Nanobody substitutions against a DUF6881 domain protein

The surface covered by this nanobody was a patch of hydrophobic side chains from the target's strands, a helix and nearby loops, bordered by polar and often acidic residues. The target was a DUF6881 domain-containing protein from Jatrophihabitans sp. GAS493. All structures and outcomes here were computed, and no statement about binding was tested by experiment.

Target sequence: MPIVPVHFIAHWHHDDPNDPIRIYEEVGDDRTELRKVEEFRDGTLARADSINDGPTSLTWEPMPDIVEIEDQPDFSVELISAEQFEATWTQASDPVL

Starting nanobody: QVQLQESGGGLVQAGDSLRLSCAASGRTESLYFIGWFRQAPGKEREFVAGIFWRSDRPHYADFVKGRFTISRDNVKNTVYLQMNSLKPEDTAVYYCAASRSHFFVDSSSAYQYWGQGTQVTVSS

Backbone model:
């Protein structure tokens, strides 16, 4: 059965360098987190999928829907295309500069 | 695997204070948020307060209204909930929970690891 993932950026508004400011998400229609990229204020990217992770990892539980994410303080959500997600995903595969 | 152990519950009078502790052990480096939920008899479990694991930024439910303060001792991997000006409606079992997700700090479904709970009873 084909699954058409949803892609979005959760913008996380805060001043702390230890948490990401953008979280790029690829989520299945069953709300499974398939891939993600965390972007930090200094431009550093960390990524994870079901096989490979590093300083970040995927959740085991179904992801909340976008409305639930936006109800949290300091979050806003921007839908993006699969192409936009893939570009960021590919960028995150490089060593941290 | 993460293990959580609550302590500090008890029976107090209205207006009193209590300090709850949640000690985390195991693979705590995979966590993003640790929080407190409570459940009164006959009610649904509700979020109380939490703290972002990397940045130590607190997040509070609206009903807290500054009466509770959450903090963390990073050396001991322990999160504290200081509860002041306690009211009878604060009576509940308080659970510590830990999440591997940033997003749903208010929802119990976002938490993979749970403590056994500690009873807080506030008499009038």
């Amino acid at each position: 059965m084909p699954i058409v993932p949803v892609h979005f950026i959760a913008h996380w508004h805060h001043d702390d360098p230890n948490d990401p400011i953008r979280i790029y998400e690829e989520v299945g229609d069953d709300r499974t987190e398939l891939r993600k990229v965390e972007e930090f204020r200094d431009g550093t990217l960390a990524r994870a999928d079901s096989i490979n992770d590093g300083p970040t990892s995927l959740t085991w539980e179904p992801m909340p829907d976008i409305v639930e994410i936006e109800d949290q303080p300091d979050f806003s959500v921007e839908l993006i295309s699969a192409e936009q997600f893939e570009a960021t995903w590919t960028q995150a595969s490089d060593p941290v500069l | 695997q993460v293990q959580l152990q609550e302590s500090g519950g008890g029976l107090v009078q209205a207006g009193d204070s209590l300090r709850l502790s949640c000690a985390a052990s195991g693979r705590t480096e995979s966590l993003y948020f640790i929080g407190w939920f409570r459940q009164a008899p006959g009610k649904e479990r509700e979020f109380v307060a939490g703290i972002f694991w990397r940045s130590d930024r607190p997040h509070y439910a609206d009903f807290v209204k500054g009466r509770f303060t959450i903090s963390r001792d990073n050396v001991k991997n322990t999160v504290y909930l200081q509860m002041n000006s306690l009211k009878p409606e604060d009576t509940a079992v308080y659970y510590c929970a830990a999440s591997r997700s940033h997003f749903f700090v208010d929802s119990s479904s976002a938490y993979q690891y749970w403590g056994q709970g500690t009873q807080v009873t506030v008499s009038s």

Residues are numbered sequentially along each chain, without an antibody numbering scheme. In the starting model, the binder's CDR2 lay along the target loop from H14 to D19, CDR3 covered the hydrophobic patch, and CDR1 reached target E38 and T56. Each step was made on the template, meaning the best design up to that point.

Step 1. S55D, in CDR2, was predicted to weaken binding. The serine had rested against target D16 and formed a hydrogen bond with target D19. The variant could not be placed reliably on the target, so its contacts were unknown, but a carboxylate between two aspartates would probably be repelled. The starting design remained the template.

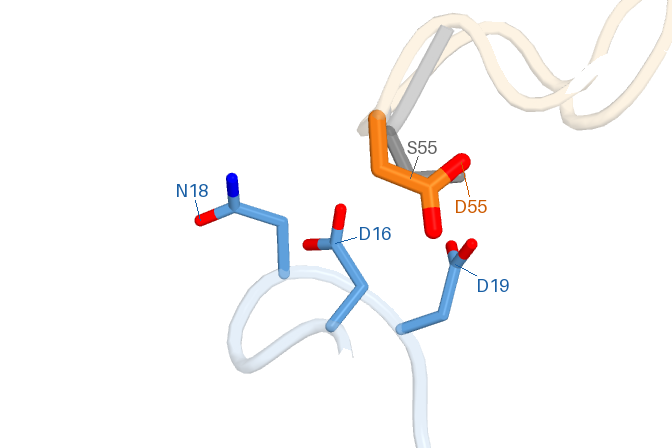
S55D laid onto the template's pose near target D16, N18 and D19, with the old side chain in gray, the new one in orange and target residues in blue. The close-ups each come from a single predicted structure, whose polar contacts are dashed; the text goes by what most predictions agree on, which may be fewer bonds.

Step 2. F52S, S55N and R57V together ranked lower. In the template, binder F52 packed against target W12, S55 bonded to target D19, and R57 lay on target W12 and H14 while forming a salt bridge with D19. No dependable pose emerged for the variant. Losing an aromatic ring and a complementary charge was a plausible cause, though the three effects could not be separated.

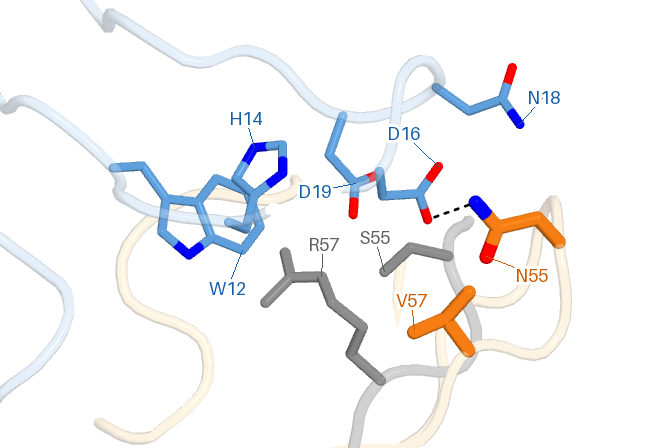
R57V and S55N, with target W12, H14, D16, N18 and D19.

Step 3. With Q112D, in CDR3, the modelled interface improved. The glutamine had hydrogen-bonded to target T59 and leaned on E61. Aspartate kept the T59 bond and added one to the backbone of target W60, while binder Y113 gained packing against that tryptophan. These gains apparently outweighed the cost of a negative charge close to target E61. D112 was carried forward.

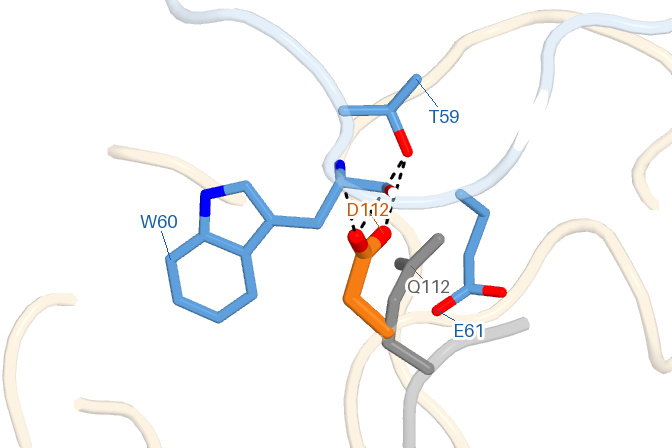
Q112D, with target T59, W60 and E61.

Step 4. Combining S55D with Y113S made the modelled interaction much weaker, and the variant had no reliable pose. It again put an acid where the serine had met target D16 and D19, and it removed the binder ring that had just settled on target W60. The larger drop than in step 1 suggested an added cost from Y113S, although that substitution was never made alone.

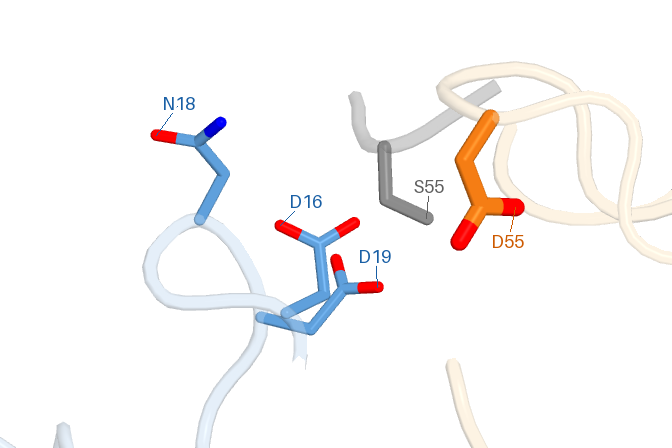
S55D, with target D16, N18 and D19.

Step 5. S30G, in CDR1, left the ranking about where it was. The serine had only grazed target S57, whereas the glycine bonded to it through the backbone. Binder Y32 also gained a hydrogen bond to target E38, and binder F103 a contact with target P64. The extra contacts brought no clear benefit, and the template kept S30.

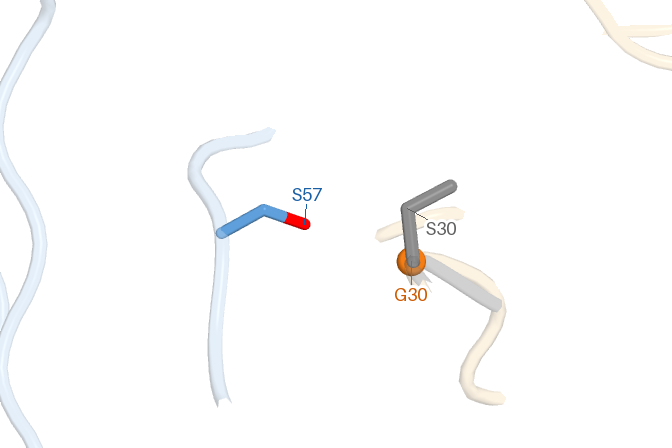
S30G, beside target S57.

Step 6. The modelled interface deteriorated with Y32G and F52M. Binder Y32 had bonded to target T56 and the backbone of target S57, and glycine made no lasting contact in its place. M52 packed on target W12 as the phenylalanine had. Elsewhere, binder F104 lost its packing on target P64 and E68, and new contacts, including a salt bridge from binder R27 to target D53, did not compensate. A more flexible CDR1 or a poorer match to W12 might have been responsible, but neither was isolated.

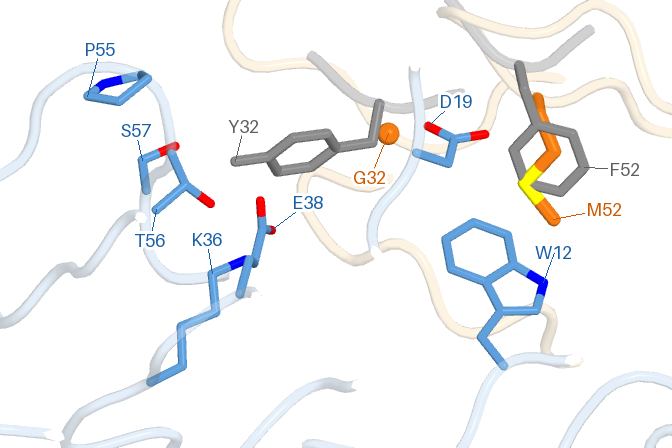
Y32G and F52M, with target residues including W12, E38, T56 and S57.

Step 7. The F103R variant was expected to be a weaker binder. In the template, this CDR3 phenylalanine sat in a pocket formed by target A10, I23, E25, M63, I69 and F75. With arginine, the model found no trustworthy placement. The pocket was nonpolar apart from E25, so burying a charged group there probably cost more than pairing with that acid could repay.

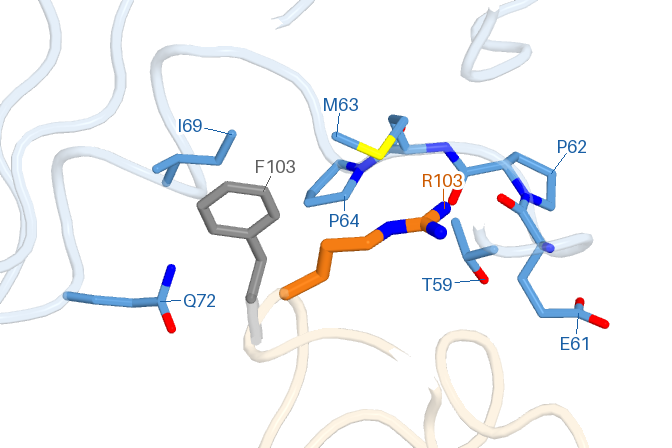
F103R laid onto the template's pose, with target residues including M63, P64, I69 and Q72.

Step 8. F52Y, R57D and F103M ranked far lower as a set and left the pose uncertain. They altered the ring on target W12, reversed the charge that had paired with target D19, and put a flexible chain in place of the ring in the pocket. An aspartate facing target D16 and D19 was a likely liability, but any of the three could have contributed.

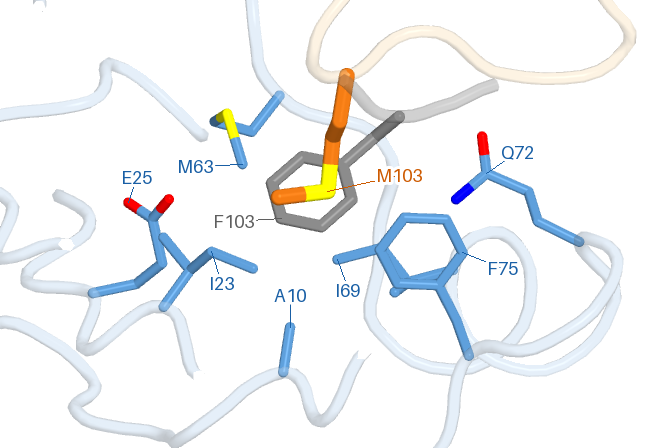
F103M, with target A10, I23, E25, M63, I69, Q72 and F75.

Step 9. F104Y, in CDR3, made little difference to predicted binding. Both rings packed on target P64 and E68, and both residues bonded to target Q72 through the backbone. The new hydroxyl added a hydrogen bond to E68, which may have done little more than replace bonds to water. The substitution was not kept.

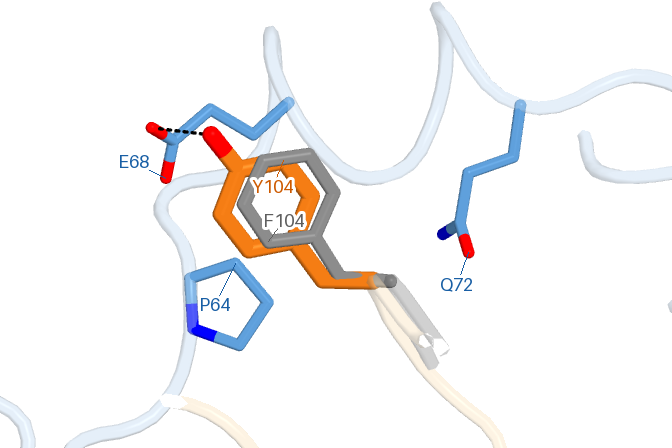
F104Y, with target P64, E68 and Q72.

Step 10. R54W with F103G was predicted to weaken binding greatly. Binder R54 had formed a salt bridge with target E38, which tryptophan could not supply, and glycine left no side chain to fill the pocket. No reliable complex was obtained. The result agreed with step 7 on the likely value of F103, although the share due to R54W was unknown.

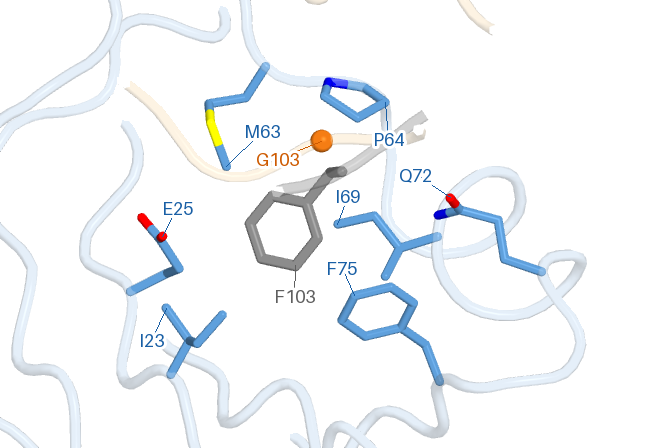
F103G laid onto the template's pose, with target residues including I23, M63, I69 and F75.

Step 11. H102Y and A110Q, both in CDR3, made the modelled interaction much stronger. Tyrosine kept the histidine's packing on target W12, P20 and I23, and reached further to lie against target E38 and hydrogen-bond to K36 and E38. Alanine had made no stable contact, whereas glutamine bonded to the backbone of target P62 and packed on P64. Binder D112 lost its bonds to target T59 and W60 in this model. Both longer side chains plausibly helped by reaching more of the target, but neither could be credited alone. Both entered the template.

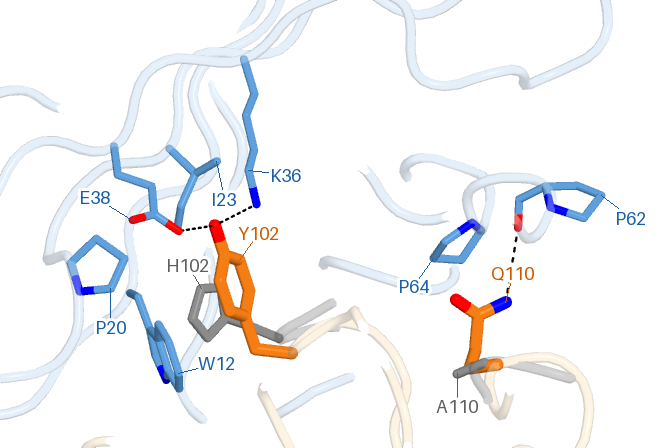
H102Y and A110Q, with target W12, P20, I23, K36, E38, P62 and P64.

Step 12. With S30T and V105Y, the modelled interface deteriorated sharply. Binder S30 and V105 had only brushed target S57 and Q72, respectively, and the variant could not be positioned with confidence, so the contacts did not explain the drop. One possibility was that a bulky tyrosine disturbed the CDR3 loop near the pocket.

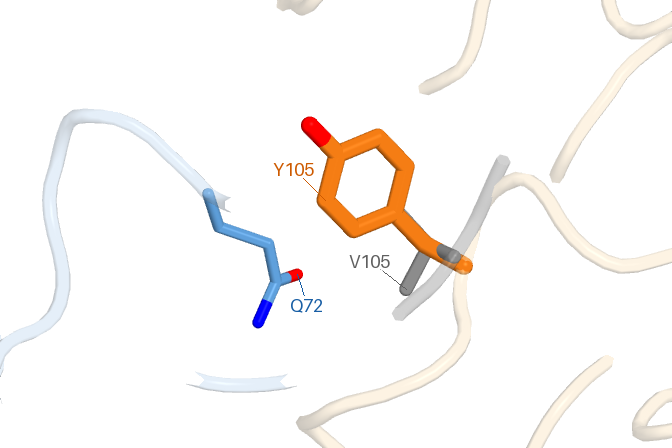
V105Y laid onto the template's pose, beside target Q72.

Step 13. S30T, Y32A and F104L together ranked far higher. Threonine packed against target S57, which serine had hardly reached, while alanine gave up the tyrosine's bonds to target T56 and S57. Leucine kept the contacts with target P64 and E68 and the backbone bond to Q72, and added packing on I69 and Q72, perhaps because a branched chain fitted against the helix better than a flat ring. Binder R27 gained a salt bridge with target D53, binder R54 packed on target F40, and the backbone of binder R100 bonded to target K36. Binder Y102 lost its bonds to target K36 and E38, so these seemed dispensable. All three substitutions were carried forward, with their separate effects unresolved. The presence of T30 here made V105Y the likelier cause of the drop in step 12.

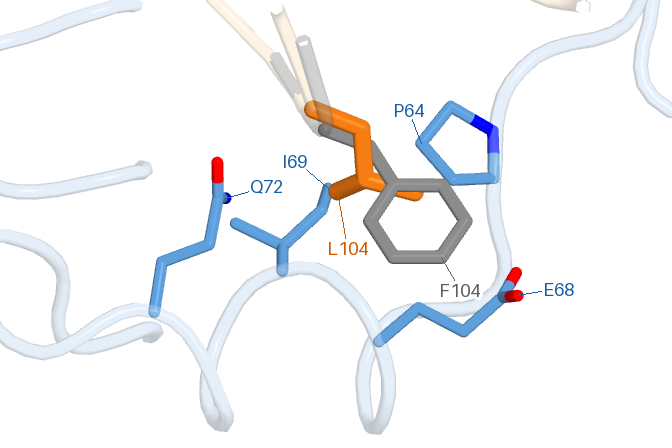
F104L, with target P64, E68, I69 and Q72.

Step 14. The modelled interaction got weaker with F52L, R57H and L104S. Leucine still packed on target W12, but histidine lost the arginine's contacts with target H14 and D16 and its salt bridge with D19. Serine retained only the packing on target P64 and the backbone bond to Q72. The recently gained contacts with target F40 and K36 also disappeared. Lost charge pairing and reduced cover of the helix were both reasonable explanations.

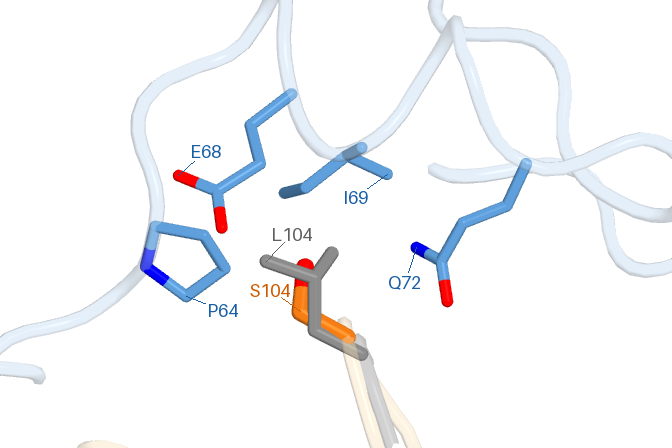
L104S, with target P64, E68, I69 and Q72.

Step 15. R100S and Y111D, in CDR3, ranked about level with the template. The arginine had stretched along target S57, L58 and T59 and bonded to the L58 backbone. Serine instead hydrogen-bonded to target S57 and kept the backbone bond to K36, suggesting that the long side chain was not essential. Binder position 111 made only marginal contact with target E61 in either form. Neither substitution was adopted.

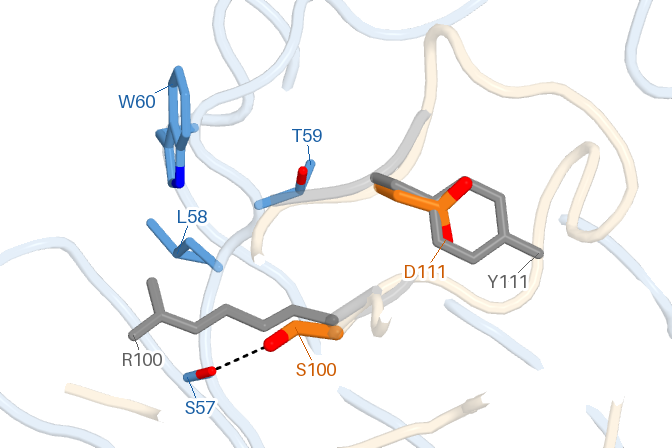
R100S and Y111D, with target S57, L58, T59 and W60.

Step 16. S109L left the modelled interface essentially unchanged. Serine and leucine alike only skimmed target E61, so the added hydrophobic bulk apparently found nothing to pack against. The template stayed as it was.

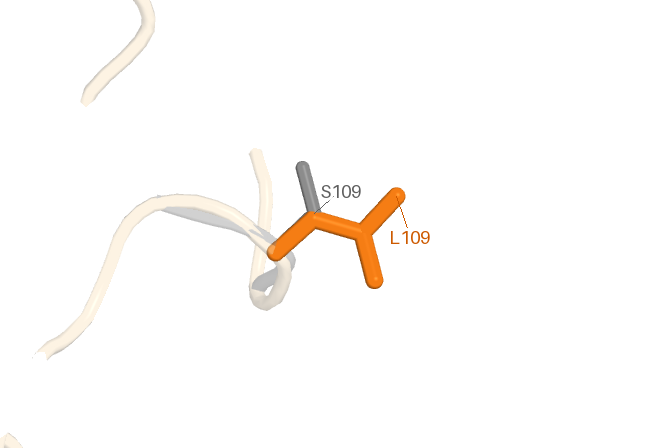
S109L, with no target residue near enough to be drawn.

The best design overall came from step 13 and carried S30T, Y32A, H102Y, F104L, A110Q and Q112D. It had a confidently predicted interface and was expected to be a much stronger binder than the starting nanobody.

Final sequence: QVQLQESGGGLVQAGDSLRLSCAASGRTETLAFIGWFRQAPGKEREFVAGIFWRSDRPHYADFVKGRFTISRDNVKNTVYLQMNSLKPEDTAVYYCAASRSYFLVDSSSQYDYWGQGTQVTVSS

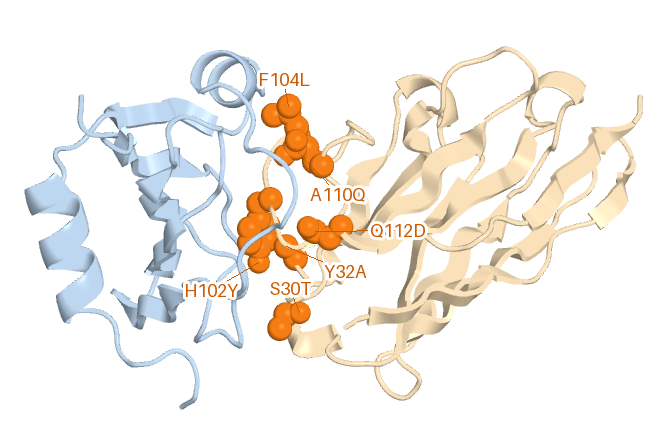
The whole final complex, with the target in pale blue, the binder in pale orange and side chains that differ from the start as orange spheres.

Against this target, the predictions favored a hydrophobic CDR3 core: phenylalanine at binder position 103 in the pocket around target I23, M63, I69 and F75, tyrosine at 102 against target W12 and P20, and leucine at 104 against the helix. Beside that core, they favored polar side chains able to bond to the target backbone, namely binder Q110 and D112. In CDR2, the preferred designs kept F52 on target W12, a small neutral serine at 55, and arginines at 54 and 57 paired with target E38 and D19. In CDR1, T30 and A32 accompanied a salt bridge from binder R27 to target D53. Of the adopted substitutions, only Q112D was tested alone, so the others were supported as groups.

The predictions disfavored acidic residues facing target D16 and D19, a charge or loss of the ring at binder position 103, and combinations that removed binder R57, shrank 104 to serine or put tyrosine at 105. An extra hydrogen bond or more bulk at the edge of the interface did not by itself strengthen predicted binding.